User: The target is a DUF4102 domain-containing protein from Campylobacter: MLTQKDIVNISPKDKKFLISDSDNLFVLVYPSGKKSFVFDCKDPKTRKLKRITLGQFPQISIKEARDKKMR

The starting antibody Fv, numbered sequentially along each chain, is: VH: QVQLVQSGAEVKETGESLNISCKVSGNSFTSSLVSWVRQMPGNGLEWMGRIYFGDSDTNYRPSFQGHVTISADKSTSTAYLQWRSLKASDTAMYYCARYSVGDDDDDDDDDDDMIWGQGTMVTVSS VL: EIVMTQSPLTLPVTPGAPASISCRSSQSYLGGLVILSVDWYLQKPGQSPQLLIYLVFERASGVPDRFSGSGSGTDFTLKISRVEAEDVGVYYCMQVLRPYDFGQGTRLEIK

Co-folded model of the target and the binder:
Amino acid sequence: MLTQKDIVNISPKDKKFLISDSDNLFVLVYPSGKKSFVFDCKDPKTRKLKRITLGQFPQISIKEARDKKMR
Amino acid sequence: QVQLVQSGAEVKETGESLNISCKVSGNSFTSSLVSWVRQMPGNGLEWMGRIYFGDSDTNYRPSFQGHVTISADKSTSTAYLQWRSLKASDTAMYYCARYSVGDDDDDDDDDDDMIWGQGTMVTVSS
Amino acid sequence: EIVMTQSPLTLPVTPGAPASISCRSSQSYLGGLVILSVDWYLQKPGQSPQLLIYLVFERASGVPDRFSGSGSGTDFTLKISRVEAEDVGVYYCMQVLRPYDFGQGTRLEIK
């Protein structure tokens, strides 16, 4: 599981990438250095995988992102 | 609309210099990160290096470092791949590919897509 | 350095049948963190490569929904639910971190 310090220390790369925290919760890291929390789930209507943005680090914390995921 | 138009095919001899180009047209060219990819005859794709138009920062795959030079001209929105001295093993198709590095906080996936040029065939004879 | 290994290298498929292409990375870690960053490209005969899938499962603009991506850890899969004649070509997976390496390619053929 990620800490706030882990997320602060993630360096951006040329392209977007995901860092895993827990069951389908990720930090999406942008080349600009922007970091967003995303949650991967299956849309009950379409049955397709869907990626939901929960909020941007550091405006929300990893703990807040985990709480939003449970909803 | 982002489009990448590459310079025409080249036939050269070993030891000659060469400069091929990749013009980026469309909206946000200053936020462009342009990669060069080699495809030797009958082989797969091989990433060579890239340049960011914003600050001209370059990165190379180590096997290409010192053999090729990647550069850009912001005024013409053009990236270049250059050899000072061609080898026969440089015979290949060369693609440029563009990725936007600007902030993207919405649903517009087209701005994040990698767009490829049409390719430049380089043939080097001894 | 991360090595991307595809299987199969050649995939003959009956039109209308499903297809599945596997891509395995040599590691799933960057600085002790678990990463997921795999793209899929298609190079049709005589054409430039085109992006199909990014960030493991996101379809690029204009890509039909018969294409789907999945994976976790070191194992990634591209699936085509019903292969059409226009799907012929070489499929490449690519990790986008270090180095920016493509897999060897999978040639999809109609039989």

All structures and binding changes here are computed predictions, not measurements.

The first trial is VH Y99R. In CDR-H3, Tyr99 rests against target Lys15 and hydrogen-bonds to the backbone of target Lys16. Is this variant predicted to be the better binder?

Reply: No, predicted worse, so the starting design remains the reference. Arginine still touches target Lys15 but loses the hydrogen bond. Its positive charge is probably unwelcome beside two lysines.

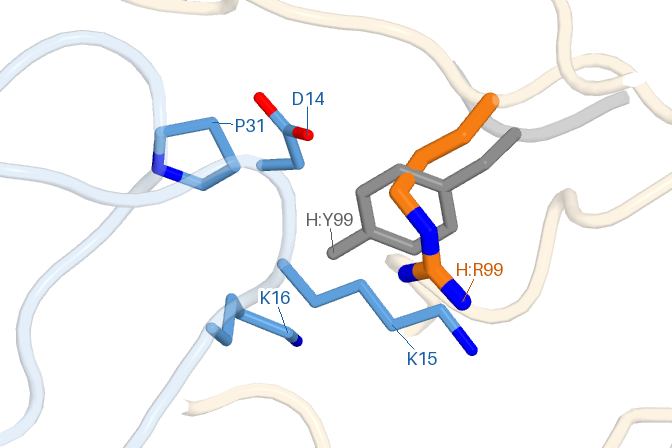
VH Y99R, with the old side chain gray, the new one orange, and target Asp14, Lys15, Lys16 and Pro31 blue. Here and below, any dashes link polar atoms that lie close in one sampled model; the description keeps to bonds found in a majority of the models.

User: VL Leu55, in CDR-L2, nestles against target Lys16, Phe17 and Leu28, and its backbone hydrogen-bonds to target Arg51. What's the verdict on L55A?

Reply: Unfavourable, with much weaker predicted binding. The variant has no reliable placement on the target. Alanine is probably too short to cover the nonpolar surface that leucine buries.

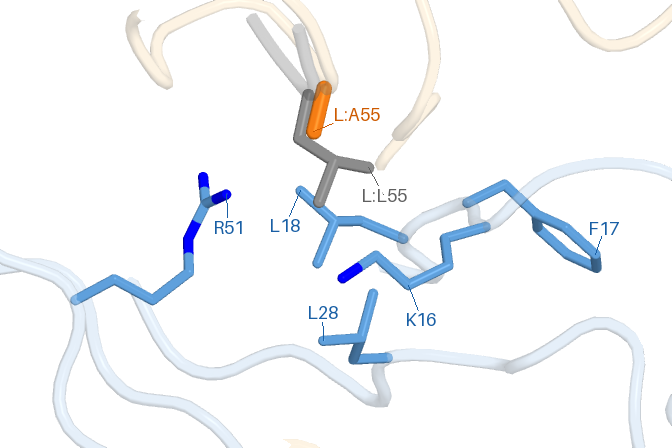
VL L55A laid onto the reference pose, with target Lys16, Phe17, Leu18, Leu28 and Arg51.

User: VH Asp104, in CDR-H3, hydrogen-bonds through its backbone to target Lys34. VL Ser37, in CDR-L1, touches target Phe17 and hydrogen-bonds to the backbone of target Lys16. In what direction, if any, would VH D104G/VL S37L move binding?

Reply: Sharply downward in the prediction, with no dependable pose. Leucine may crowd the serine's site and glycine may make its loop floppier, but their effects cannot be separated.

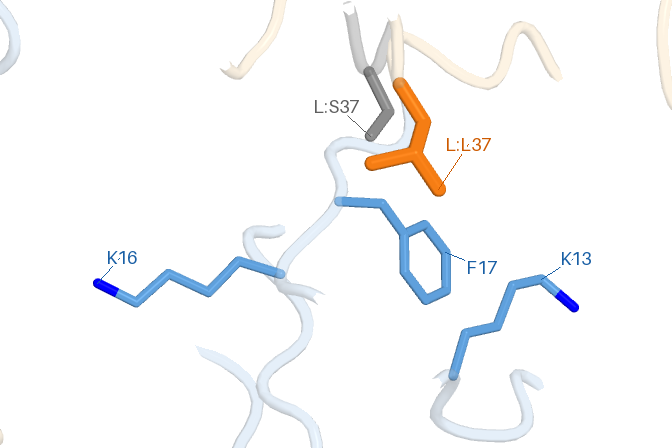
VL S37L beside target Lys13, Lys16 and Phe17.

User: VH D104Y alone replaces that same aspartate by target Lys34. Does it tighten or loosen the modelled complex?

Reply: Neither; the modelled strength is about the same, and the reference stays. Tyrosine only grazes target Lys34, and VL Ser37 loses its hydrogen bond to target Lys16. Neither of the original hydrogen bonds seems essential.

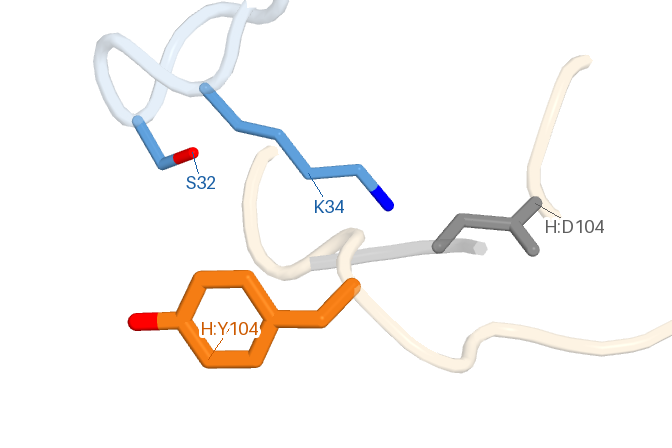
VH D104Y near target Ser32 and Lys34.

User: VH Arg50, in CDR-H2, forms a salt bridge with target Asp14. Claim: the R50H variant and the reference bind about equally. True or false?

Reply: False; the variant is predicted to bind worse, and its pose is uncertain. Histidine is shorter and mostly uncharged, so it probably cannot sustain the salt bridge.

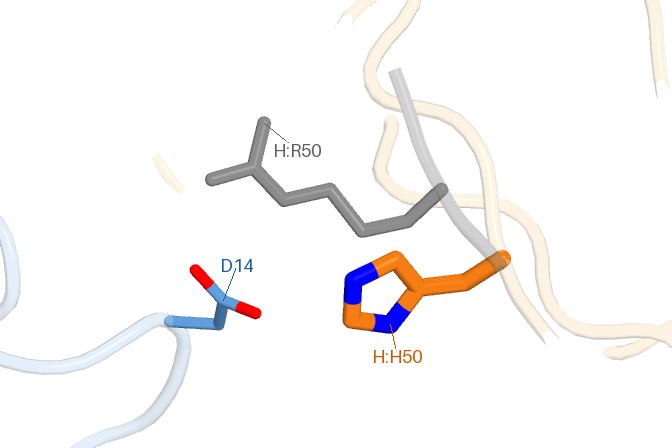
VH R50H with target Asp14.

User: VL Leu36, in CDR-L1, lies against target Leu18 and Phe26, sharing a backbone-to-backbone hydrogen bond with the former. What does L36H do to the strength of the complex?

Reply: It strengthens it in the prediction, and this variant becomes the reference. Histidine keeps those contacts. Target Leu18 now also meets VL Leu55, and VL Ser37 moves its hydrogen bond from the backbone of target Lys16 to that of Leu18. VH Asp112 and VL Tyr100 lose their packing against target Lys16 and Asp14, respectively. The gain may come from better seating along the target strand.

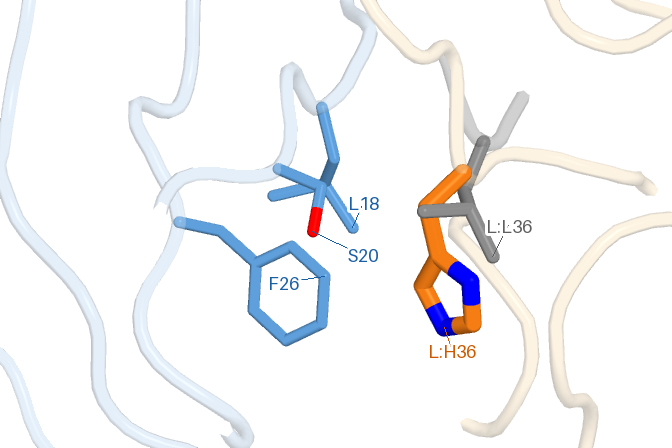
VL L36H with target Leu18, Ser20 and Phe26.

User: VL Leu55 now touches target Lys16, Phe17, Leu18 and Leu28. Is the L55M variant predicted to be the better binder?

Reply: No, predicted far worse, and no trustworthy bound arrangement emerges. Methionine is also hydrophobic, which suggests that this site needs leucine's branched shape as well as its oily character.

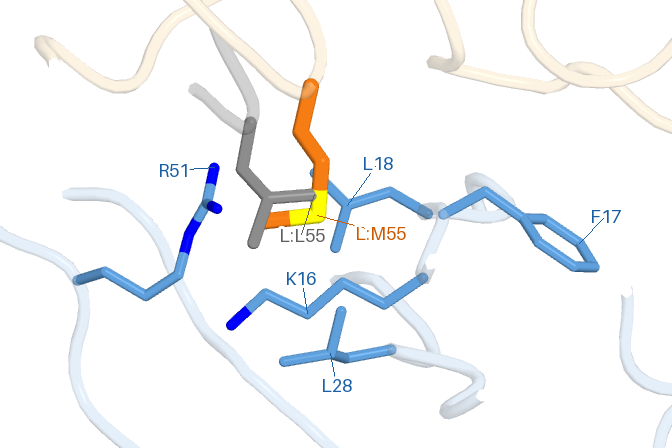
VL L55M among target Lys16, Phe17, Leu18, Leu28 and Arg51.

User: VL Ile35, in CDR-L1, contacts target Phe17 and Ile19. What's the verdict on I35L?

Reply: Favourable: predicted binding improves, and I35L joins L36H in the reference. Leucine stays against target Phe17 but leaves Ile19, so the contacts don't explain the gain. Moving the side-chain branch away from the backbone might let the loop settle more easily.

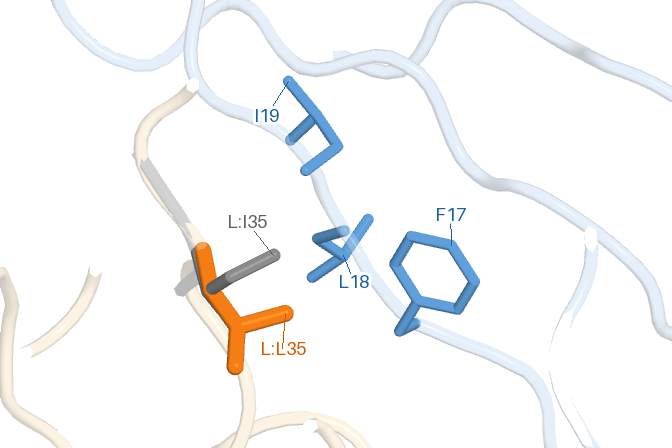
VL I35L beside target Phe17, Leu18 and Ile19.

User: VL Val34, also in CDR-L1, sits against target Ser20, and their backbones share a hydrogen bond. Which way, if any, would V34Q move binding?

Reply: Predicted binding stays put, so the reference keeps valine. Glutamine preserves both interactions, although VL Tyr41 loses its hydrogen bond to target Lys15. The backbone pairing plausibly matters more than the choice between these two side chains.

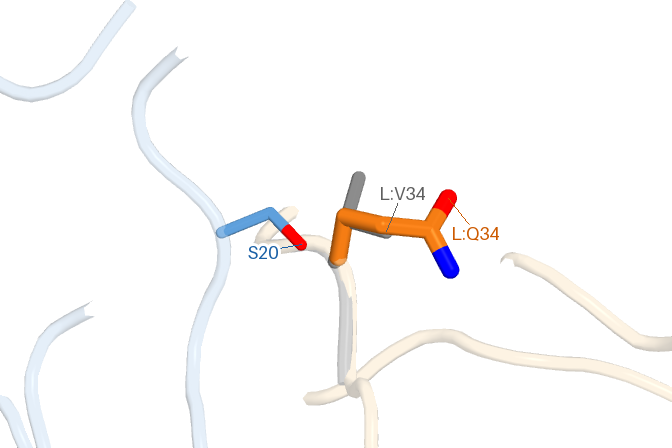
VL V34Q with target Ser20.

User: VL L55I puts an isomer of leucine against target Lys16, Phe17, Leu18 and Leu28. In the model, does it tighten or loosen the complex?

Reply: It greatly loosens the modelled complex. Isoleucine retains target Lys16, Leu18 and the backbone hydrogen bond to Arg51, but loses target Phe17 and Leu28. VL Tyr100 regains contact with target Asp14. Branching nearer the backbone apparently leaves part of the hydrophobic patch unfilled.

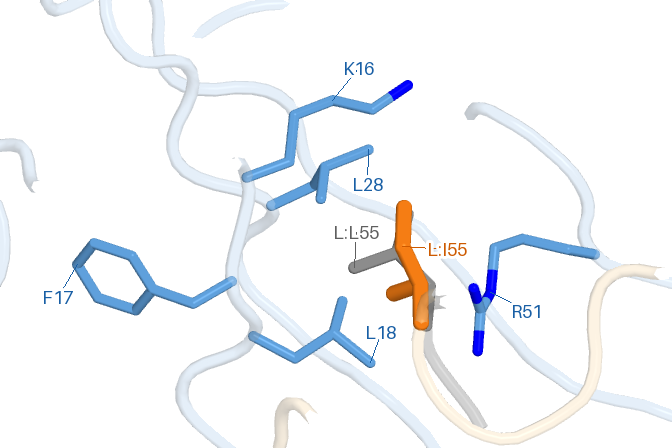
VL L55I among target Lys16, Phe17, Leu18, Leu28 and Arg51.

User: VH R50P/D112I replaces two salt-bridging residues: Arg50 pairs with target Asp14, and Asp112, in CDR-H3, with target Lys16. Claim: this variant and the reference bind about equally. True or false?

Reply: False; it is expected to bind worse. Proline hardly reaches target Asp14, while isoleucine leans on target Lys16 without pairing its charge. VL Met94 and Tyr100 pick up contacts with target Lys15 and Asp14, respectively. The lost salt bridges are a likely cause, though neither substitution is isolated.

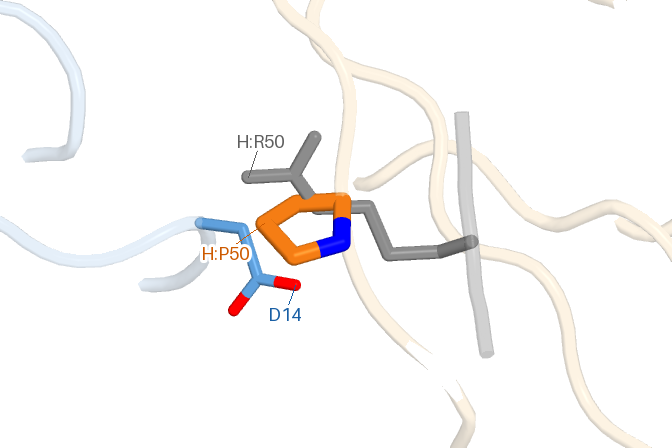
VH R50P with target Asp14.

User: VH Leu33, in CDR-H1, touches target Asp14, and VL Leu55 fills the patch around target Phe17 and Leu28. What does VH L33R/VL L55W do to the strength of the complex?

Reply: It weakens it severely in the prediction, leaving no credible pose. Bulky tryptophan is the likelier culprit, given the other results at VL position 55, but arginine may contribute.

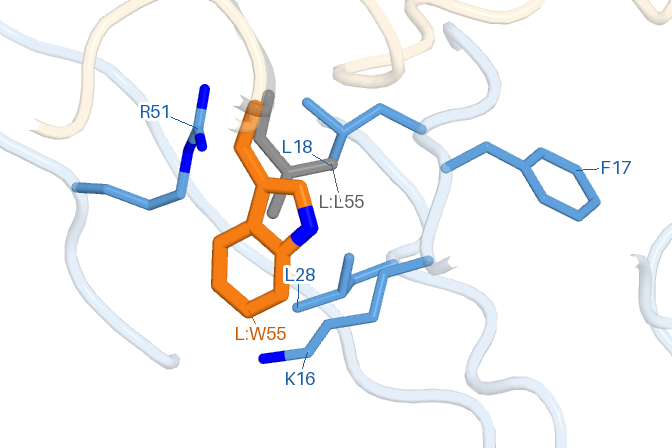
VL L55W laid onto the reference pose, with target Lys16, Phe17, Leu18, Leu28 and Arg51.

User: VH Asp103, in CDR-H3, has no consistent target contact, while VL His36 pairs with the backbone of target Leu18 and touches target Phe26. Is VH D103E/VL H36P predicted to be the better binder?

Reply: No, predicted far worse, with its placement unresolved. Proline lacks a backbone NH and could disrupt the pairing with the target strand, although the glutamate's share is unknown.

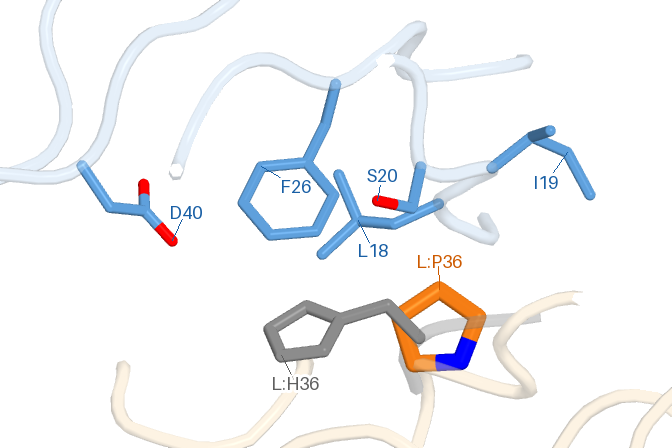
VL H36P with target Leu18, Ile19, Ser20, Phe26 and Asp40.

User: VL V34Y/H36L changes the residues that pair with the backbones of target Ser20 and Leu18. What's the verdict?

Reply: Unfavourable, with far weaker predicted binding and no reliable pose. Restoring leucine reverses an earlier gain, and tyrosine may be too bulky where valine and glutamine fit. The blame cannot be assigned to either alone.

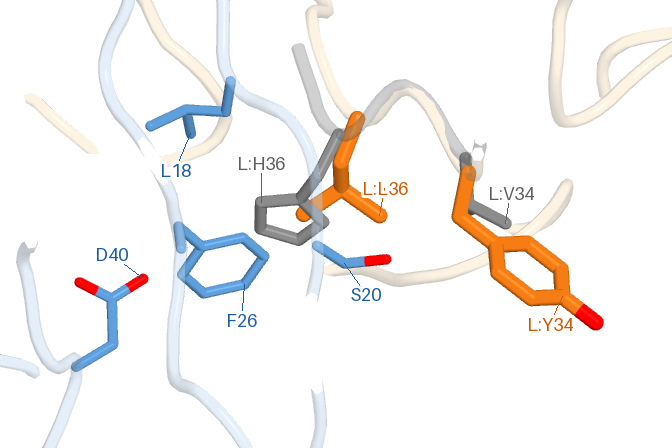
VL V34Y/H36L with target Leu18, Ser20, Phe26 and Asp40.

User: In the reference, VH Tyr99 rests against target Lys15, and VL Val38, in CDR-L1, makes no lasting target contact. In what direction, if any, would VH Y99H/VL V38L move binding?

Reply: Upward, by prediction, and both substitutions enter the reference. Histidine touches target Asp14 and Lys15 and hydrogen-bonds to the Asp14 backbone. VL Met94 and Tyr100 close in on target Lys15, which loses its hydrogen bond to VL Tyr41, and the VL Leu97 backbone hydrogen-bonds to target Lys13.

A compact, mostly neutral ring may suit this lysine-rich loop better than tyrosine or arginine. VL Leu38 has no regular target contact but could help indirectly, so the credit belongs to the pair.

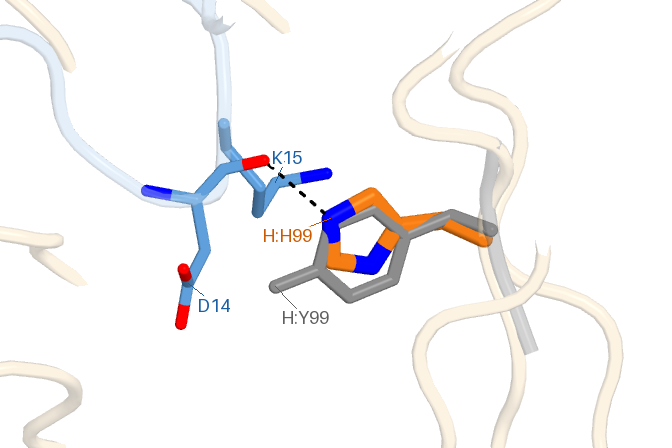
VH Y99H beside target Asp14 and Lys15.

User: VL Leu30, in CDR-L1, lies against target Lys13 and Phe17. Does L30I tighten or loosen the modelled complex?

Reply: Neither; predicted binding is comparable, and the reference stays. Isoleucine only brushes target Lys13 and Ile19. Meanwhile, VH Val101 meets target Pro31 and VH Asp112 forms a salt bridge with target Lys16, perhaps offsetting the lost packing.

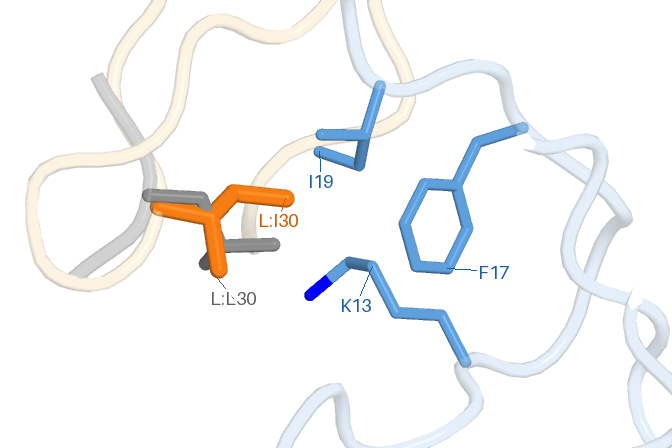
VL L30I with target Lys13, Phe17 and Ile19.

User: Which design is best overall?

Reply: The one carrying VH Y99H and VL I35L/L36H/V38L, which has a confidently modelled interface and is predicted to bind far better than the start: VH: QVQLVQSGAEVKETGESLNISCKVSGNSFTSSLVSWVRQMPGNGLEWMGRIYFGDSDTNYRPSFQGHVTISADKSTSTAYLQWRSLKASDTAMYYCARHSVGDDDDDDDDDDDMIWGQGTMVTVSS VL: EIVMTQSPLTLPVTPGAPASISCRSSQSYLGGLVLHSLDWYLQKPGQSPQLLIYLVFERASGVPDRFSGSGSGTDFTLKISRVEAEDVGVYYCMQVLRPYDFGQGTRLEIK

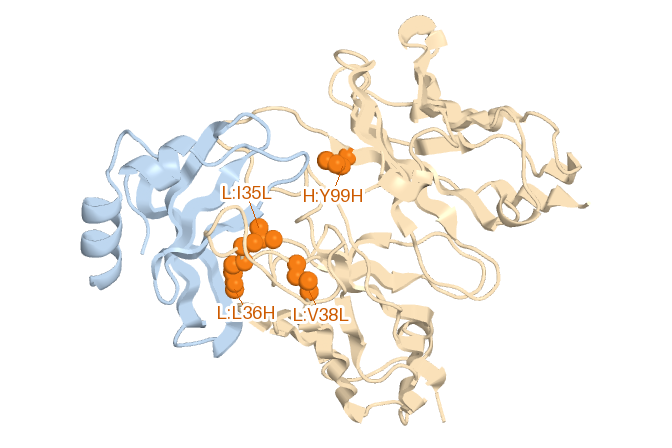
The whole final complex, with the target pale blue, the binder pale orange, and side chains that differ from the start as orange spheres.

User: What does this target want from a binder?

Reply: The predictions favour a close fit along the target strand from Phe17 to Ser20. VL positions 34 and 36 pair with its backbone, with valine or glutamine at 34 and histidine preferred at 36, while VL Leu35 covers target Phe17. VL position 55 appears to need leucine, since even methionine and isoleucine fare far worse.

Around that core, the favoured design matches charges: VH Arg50 with target Asp14, and VL Asp39, Glu58 and Asp65 with target Lys15, Arg51 and Lys48, respectively. Those three acidic residues go untested, as does VL Phe57, which lies across target Leu49 to Arg51. VH His99, accompanied by VL Leu38, is favoured at the target's Asp14 and Lys15.

The predictions argue against replacing VL Leu55 or VH Arg50, and against arginine at VH 99. Proline at VL 36, tyrosine at VL 34 and leucine at VL 37 are also suspect, though each appears only alongside another substitution.